The target is a response regulator from Comamonadaceae, possibly a single domain of the full protein.

Target sequence: SGERPYRILVVEDSFLVVTLLEEIFEGLGWLFVGPATRVVDALDLARTGDFDAALLDVNLNGEMSWEVARVLAERGVPFVFSTGYNMKTVLPADLSGTAVISKPFRISDVADKIRETIAIRRAGK

Starting minibinder sequence: MLDLKEEFRRAFFELARAKSPEEREEKRRRYRRILARVQEDKGVSEEDKEVARLLADYIEEKVSQ

Co-folded model of the target and the binder:
């Protein structure tokens, strides 16, 4: 109960997925940053925004979110990719170690993966 | 102008925030009608229909407690 609420950047173009994430974050007491529905808007937030981690849709309205991920990696901000159901997505080599969650999400899986990714980043310092 | 997915989102949160048994039942009936419309709408992707069903399972469990 002494932890500050996480601020999570959400890069996602599906309105209903955003709705699910809003409910998840409300239940956890986490702060929802975004959503960014286009890569250009996500890049603006990724370069300068104040958040603890990000959840990135791999295919954002027909654009891949690779550059957003690279900006976050350069800033040392942990992130998790989300992919569409049954999509076989090959991550670029420089991003191949990134955690990935498949849609549709289970509520506990999203929260646990984000917590895990933050913990790994903080422990590796 | 609201589209069907926005109507669904509003119905979802209205049900989640209902304060009395009578209001909850009213919002549940409306919510279920809108969910059925989402499931049959050709403009809603199959992925979004699956997310709508996940949201429906979540809210039904939450309000039944």
């Amino acid at each position: 109960s002494g932890e500050r609420p996480y601020r999570i950047l959400v890069v996602e173009d599906s309105f209903l997925v955003v709705t699910l994430l809003e409910e998840i974050f409300e239940g956890l007491g986490w702060l929802f940053v975004g959503p960014a529905t286009r890569v250009v808007d996500a890049l603006d937030l990724a370069r300068t925004g104040d958040f603890d981690a990000a959840l990135l849709d791999v295919n954002l309205n027909g654009e891949m979110s690779w550059e957003v991920a690279r900006v976050l990696a350069e800033r040392g901000v942990p992130f998790v990719f989300s992919t569409g159901y049954n999509m076989k997505t090959v991550l670029p080599a420089d991003l191949s170690g990134t955690a990935v969650i498949s849609k549709p999400f289970r509520i506990s899986d999203v929260a646990d993966k984000i917590r895990e990714t933050i913990a790994i980043r903080r422990a590796g310092k | 102008m609201l589209d069907l997915k926005e109507e669904f989102r509003r119905a979802f949160f209205e049900l989640a925030r209902a304060k009395s048994p009578e209001e909850r039942e009213e919002k549940r009936r409306r919510y279920r009608r809108i969910l059925a419309r989402v499931q049959e709408d050709k403009g809603v992707s199959e992925e979004d229909k699956e997310v709508a069903r996940l949201l429906a399972d979540y809210i039904e469990e939450k309000v039944s407690q």

None of these binders was made or tested; every structure and outcome here is a computed prediction.

## Variant 1: V51A

The first change was V to A at position 51, in the binder's third helix, where valine rested against the target's L16 and V17. The resulting interface was predicted to bind far better. Alanine kept those contacts and also reached the target's L20, while contacts shifted elsewhere, with binder F13 moving from target T19 to E23. The smaller side chain probably let the helix settle closer to this hydrophobic patch. This variant became the running best.

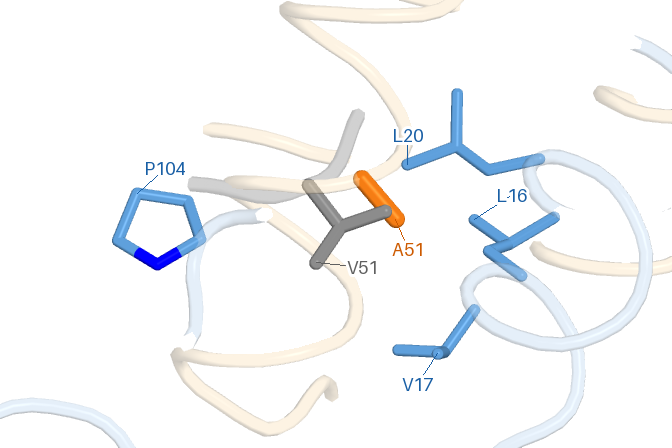
V51A, with the old side chain in gray, the new one in orange, and target L16, V17, L20 and P104 in blue. Throughout, dashed lines are the polar contacts of just the one model drawn; some don't hold up in repeat predictions, and the text doesn't count them.

## Variant 2: A51W

Next came A to W at position 51, replacing the alanine that met target L16, V17 and L20. Carrying tryptophan, the binder was severely impaired in predicted binding relative to the running best. The ring added contacts with target K103, P104 and F105, but binder K5 lost target L16, and binder E47 lost its hydrogen bond to target S14. Its bulk likely pushed the binder out of a close fit. A51 stayed.

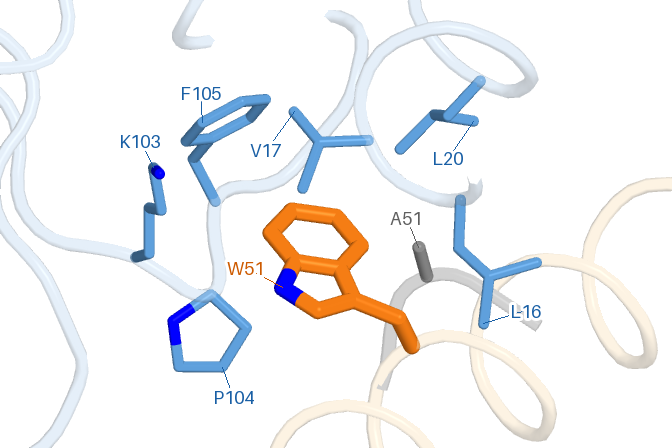
A51W beside target L16, V17, L20, K103, P104 and F105.

## Variant 3: F13E

In the binder's first helix, F to E at position 13 replaced a ring lying against target E23. The variant behaved as a weaker binder in the prediction and was dropped. The glutamate found no lasting contact, and binder R9 lost its hydrogen bond to target T19 and its salt bridge to E22. Another negative charge may be unwelcome beside the target's acidic E22 and E23.

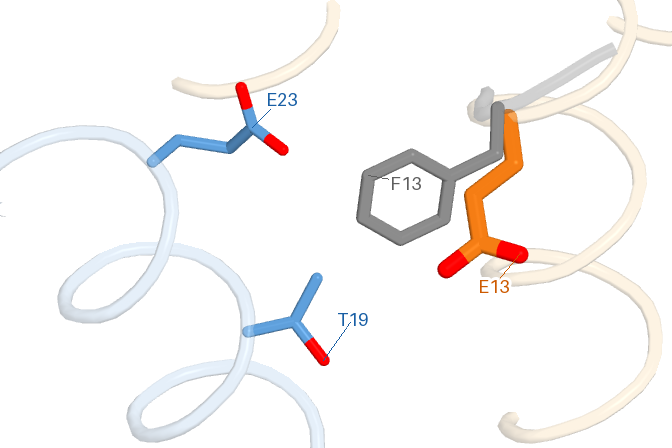
F13E with target T19 and E23.

## Variant 4: F13L and E50M

This variant paired F to L at position 13 with E to M at position 50. Binder F13 had touched target E23, and E50, in the third helix, had lain against target Y85 and P104. The interface was predicted to bind far worse. Leucine still met E23, while methionine kept only Y85. The binder's hydrogen bond to target S14 passed from E47 to D48, and its E6 lost target F15. Either change could have been responsible, and neither was kept.

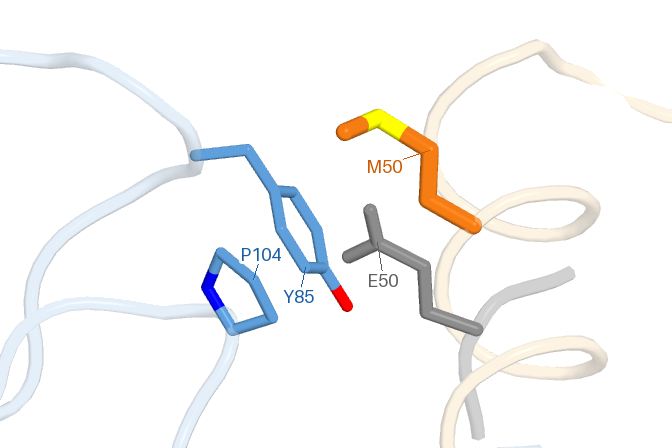
E50M with target Y85 and P104.

## Variant 5: D48F

The change was D to F at position 48, in the third helix. The aspartate sat against target S14 and L16 and hydrogen-bonded to the backbone of L16 and V17. With phenylalanine, computed binding was greatly impaired, and the binder could not be placed reliably on the target. Aspartate can accept hydrogen bonds from exposed backbone NH groups at the start of a helix, which was probably its job here. A bulky, nonpolar ring cannot do the same. D48 stayed.

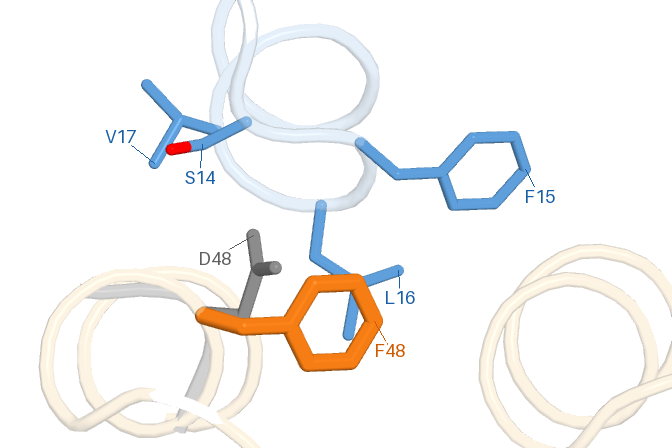
D48F laid onto the earlier design's pose, with target S14, F15, L16 and V17.

## Variant 6: E47Y and L55P

Two changes came together in the third helix: E to Y at position 47 and L to P at position 55. Binder E47 had a hydrogen bond to target S14 and a salt bridge to K103, while binder L55 lay against target T19, L20 and E23. The variant was modelled as a badly compromised binder, with no dependable bound arrangement. Tyrosine removed the charge needed for the salt bridge, and proline tends to break helices, but their effects could not be separated. Both were discarded.

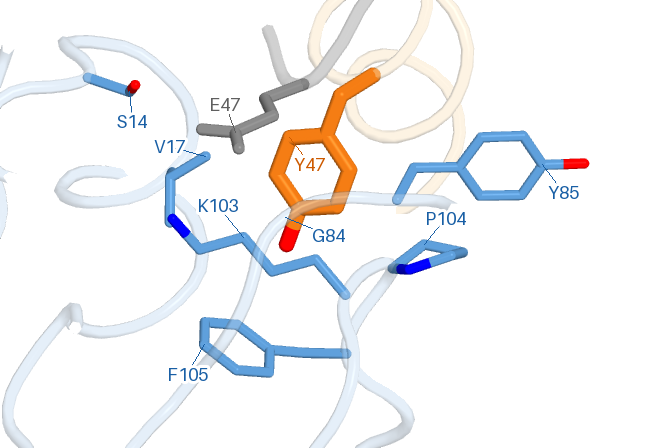
E47Y laid onto the earlier design's pose, with target S14, V17, G84, Y85, K103, P104 and F105.

## Variant 7: E47S

Here the only change was E to S at position 47. Besides engaging target S14 and K103, the glutamate sat near the like charges of target E12 and D57. The serine interface was predicted to bind worse. Serine only grazed target S14, V17 and K103, so losing the salt bridge and hydrogen bond apparently outweighed any relief from repulsion. E47 was retained.

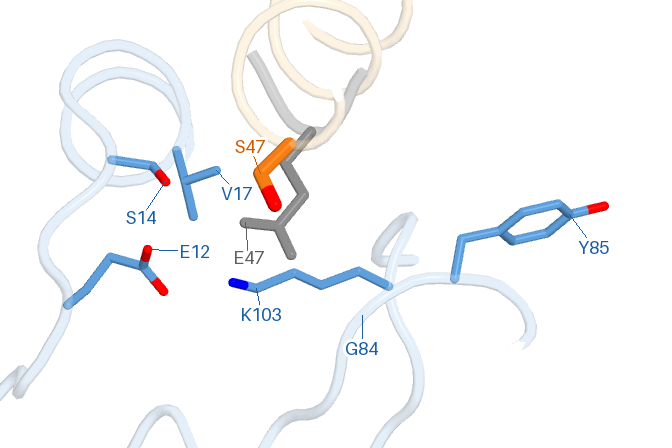
E47S among target E12, S14, V17, G84, Y85 and K103.

## Variant 8: E50A and Y58M

This variant combined E to A at position 50 with Y to M at position 58, both in the third helix. The glutamate had rested on target Y85 and P104, and the tyrosine had only brushed target E23 and I107. Carrying both changes, the binder improved on the running best in predicted binding. Alanine made just a glancing contact with P104, while methionine settled against E23 and I107. A flexible chain may fit there better than a rigid ring, though trimming the glutamate could also have helped. Both changes entered the running best.

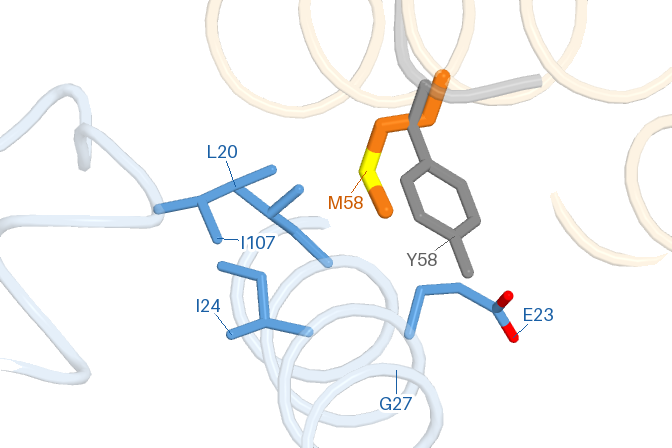
Y58M with target L20, E23, I24, G27 and I107.

## Variant 9: D48W and M58Y

Next, D to W at position 48 came with M to Y at position 58. The aspartate had held the target backbone at L16 and V17, and the methionine had met target E23 and I107. The variant was computed to be a far poorer binder, and its position on the target was uncertain. Given D48F, the lost backbone hydrogen bonds were the likelier cause, although the return to tyrosine may have contributed. Neither change was kept.

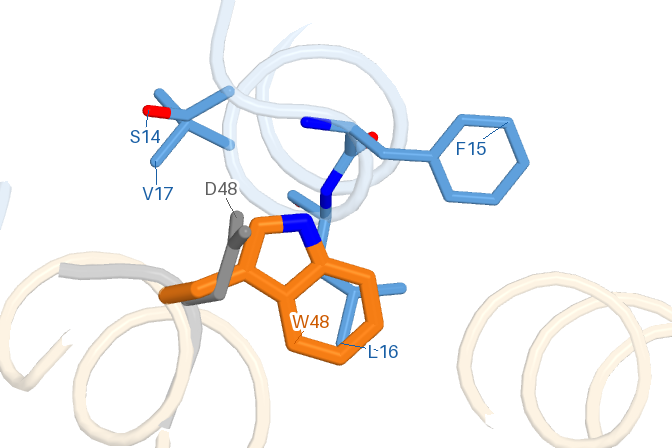
D48W laid onto the earlier design's pose, with target S14, F15, L16 and V17.

## Variant 10: E47D

Changing E to D at position 47 shortened the acid that engaged target S14 and K103. The interface was predicted to bind about as well as before. Aspartate kept the salt bridge to K103, traded the S14 hydrogen bond for one to the backbone of target Y85, and no longer sat close to target E12 and D57. Together with the serine result, this suggested that charge mattered more than length. The running best kept E47.

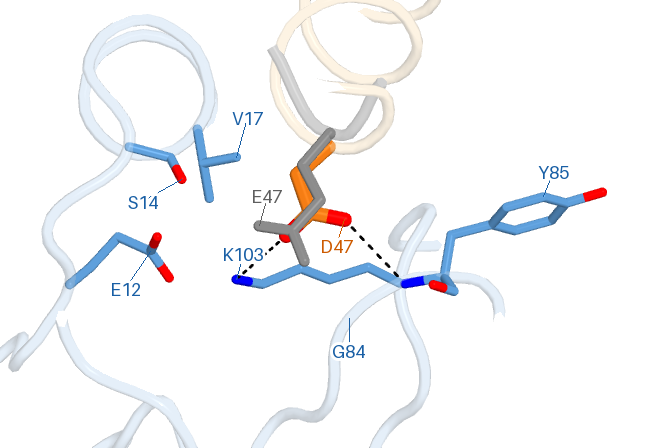
E47D among target E12, S14, V17, G84, Y85 and K103.

## Variant 11: M58I

The change M to I at position 58 replaced the side chain lying against target E23 and I107. With isoleucine, the binder was essentially unchanged in expected binding. It kept I107 but let go of E23, which formed a salt bridge with binder K62. That gain may have offset the loss. M58 stayed.

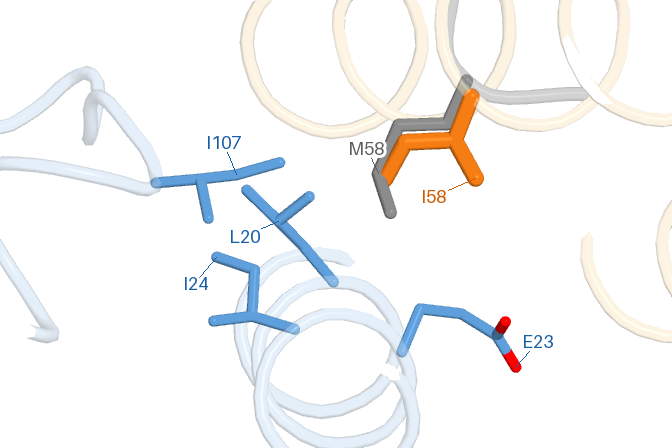
M58I with target L20, E23, I24 and I107.

## Variant 12: F12E

Back in the first helix, F to E at position 12 replaced another ring resting on target E23. This variant behaved as a much weaker binder in the prediction. The new glutamate put a negative charge next to E23, and binder F13 lost its contact with that residue. Binder E6 and E47 also lost interactions, though others appeared, including a salt bridge from binder K62. Repulsion and the loss of the ring's packing were plausible causes. F12 was retained.

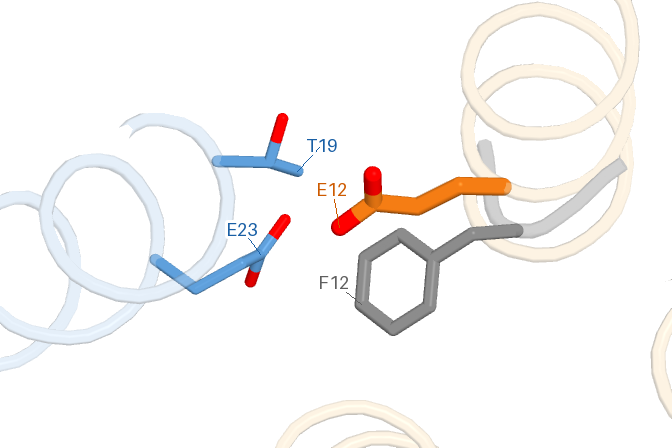
F12E with target T19 and E23.

## Variant 13: D57E

The change D to E at position 57 lengthened an acid in the binder's third helix that had no persistent contact with the target. Predicted binding was about the same. Glutamate made no lasting contact either, as might be expected for a conservative swap outside the interface. It was not carried forward.

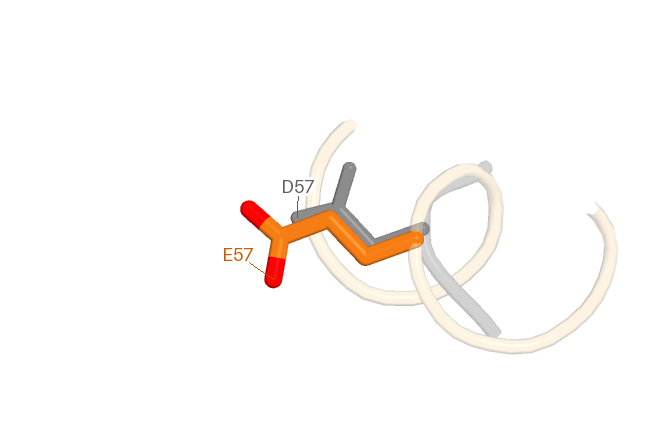
D57E on the binder, with no target residue near enough to draw.

## Variant 14: D48K

Changing D to K at position 48 reversed the charge of the residue bonded to the backbone of target L16 and V17. Carrying lysine, the binder was heavily impaired in predicted binding, and no trustworthy placement emerged. Lysine's side chain cannot accept hydrogen bonds from backbone NH groups, so it probably failed for the same reason as the aromatic replacements. D48 stayed.

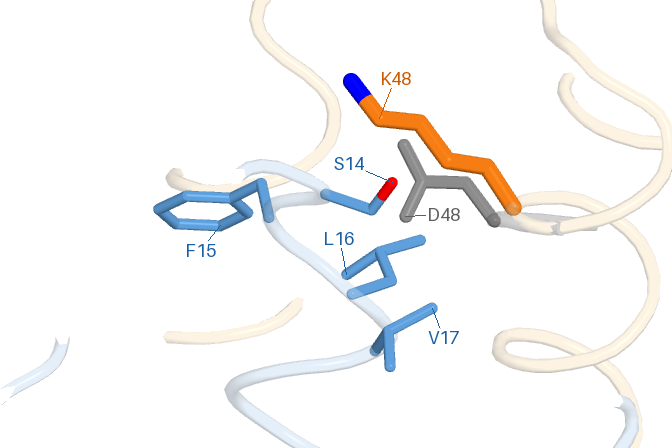
D48K laid onto the earlier design's pose, with target S14, F15, L16 and V17.

## Variant 15: L15Y

In the first helix, L to Y at position 15 replaced a leucine with no stable target contact. The variant was modelled as an improved binder. Tyrosine did not engage the target either, but binder F13 gained contact with target T19, and binder M58 with target I24. The effect may have come through a shift in the binder's helices, though the contacts do not establish how. Y15 joined the running best.

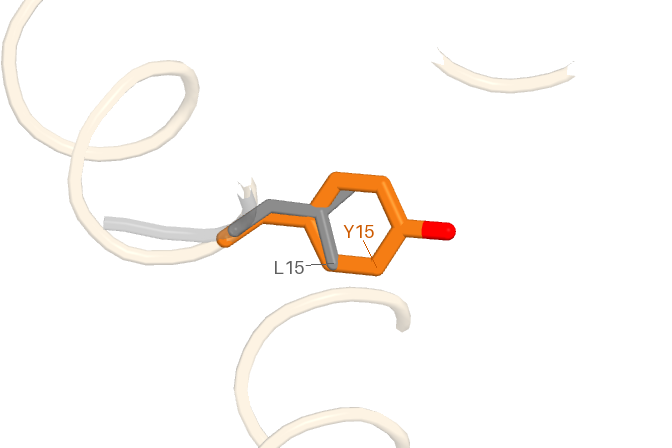
L15Y on the binder, with no target residue near enough to draw.

## Variant 16: E6R

The change E to R at position 6 reversed the charge of a first-helix residue lying against target F15. The interface was predicted to bind much as the running best did. Arginine still rested on F15, and binder L2 now touched that ring too. Both long side chains offer methylene groups for packing, which may explain why charge mattered little. E6 was retained.

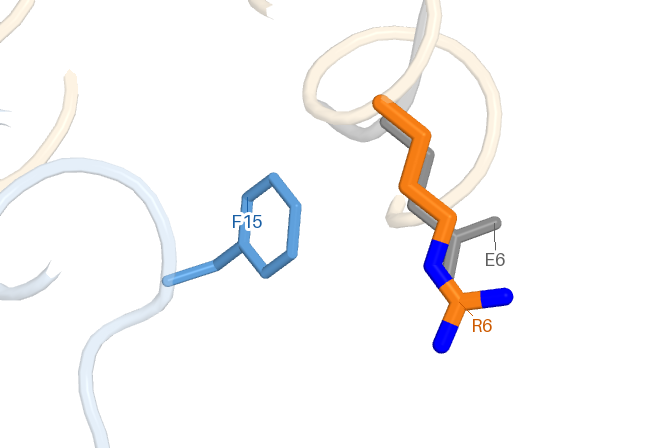
E6R beside target F15.

## The final design

The overall best was variant 15, carrying V51A, E50A, Y58M and L15Y. It was predicted to bind far better than the starting design, with a confidently modelled interface.

Final sequence: MLDLKEEFRRAFFEYARAKSPEEREEKRRRYRRILARVQEDKGVSEEDKAAARLLADMIEEKVSQ

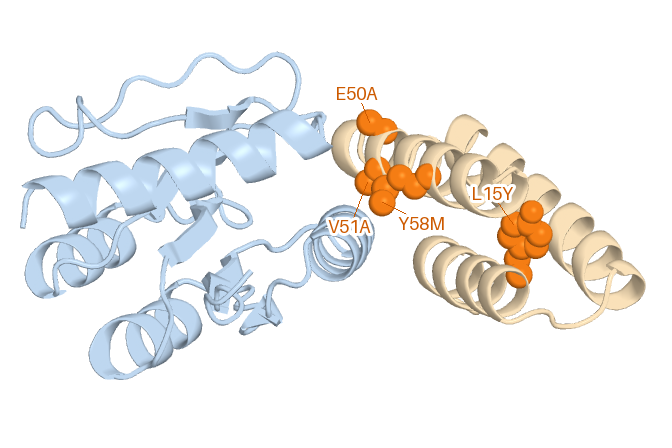
The final complex, with the target in pale blue, the binder in pale orange, and side chains that differ from the start as orange spheres.

## What this target wants

The predictions favor a close fit over the target's hydrophobic L16, V17 and L20. Binder position 51 did best with a small side chain, alanine beating both valine and tryptophan, while binder F8, L54 and L55 covered the same patch. Beside it, they favor two acids on the binder: aspartate at 48 to hydrogen-bond to the target backbone, and glutamate or aspartate at 47 to pair with target K103.

Around target E23, the favored binder has phenylalanines at 12 and 13, with its R9 reaching target T19 and E22. Methionine or isoleucine at 58 suits target I107. Tyrosine at binder position 15 appeared to help indirectly, alanine at 50 was never tried alone, and positions 6 and 57 tolerated the swaps made there.

The predictions argue against bulk at 51, replacing D48, removing the charge at 47, and placing acids at 12 or 13. Proline within the third helix is also best avoided on general grounds, although it was only tried alongside another change.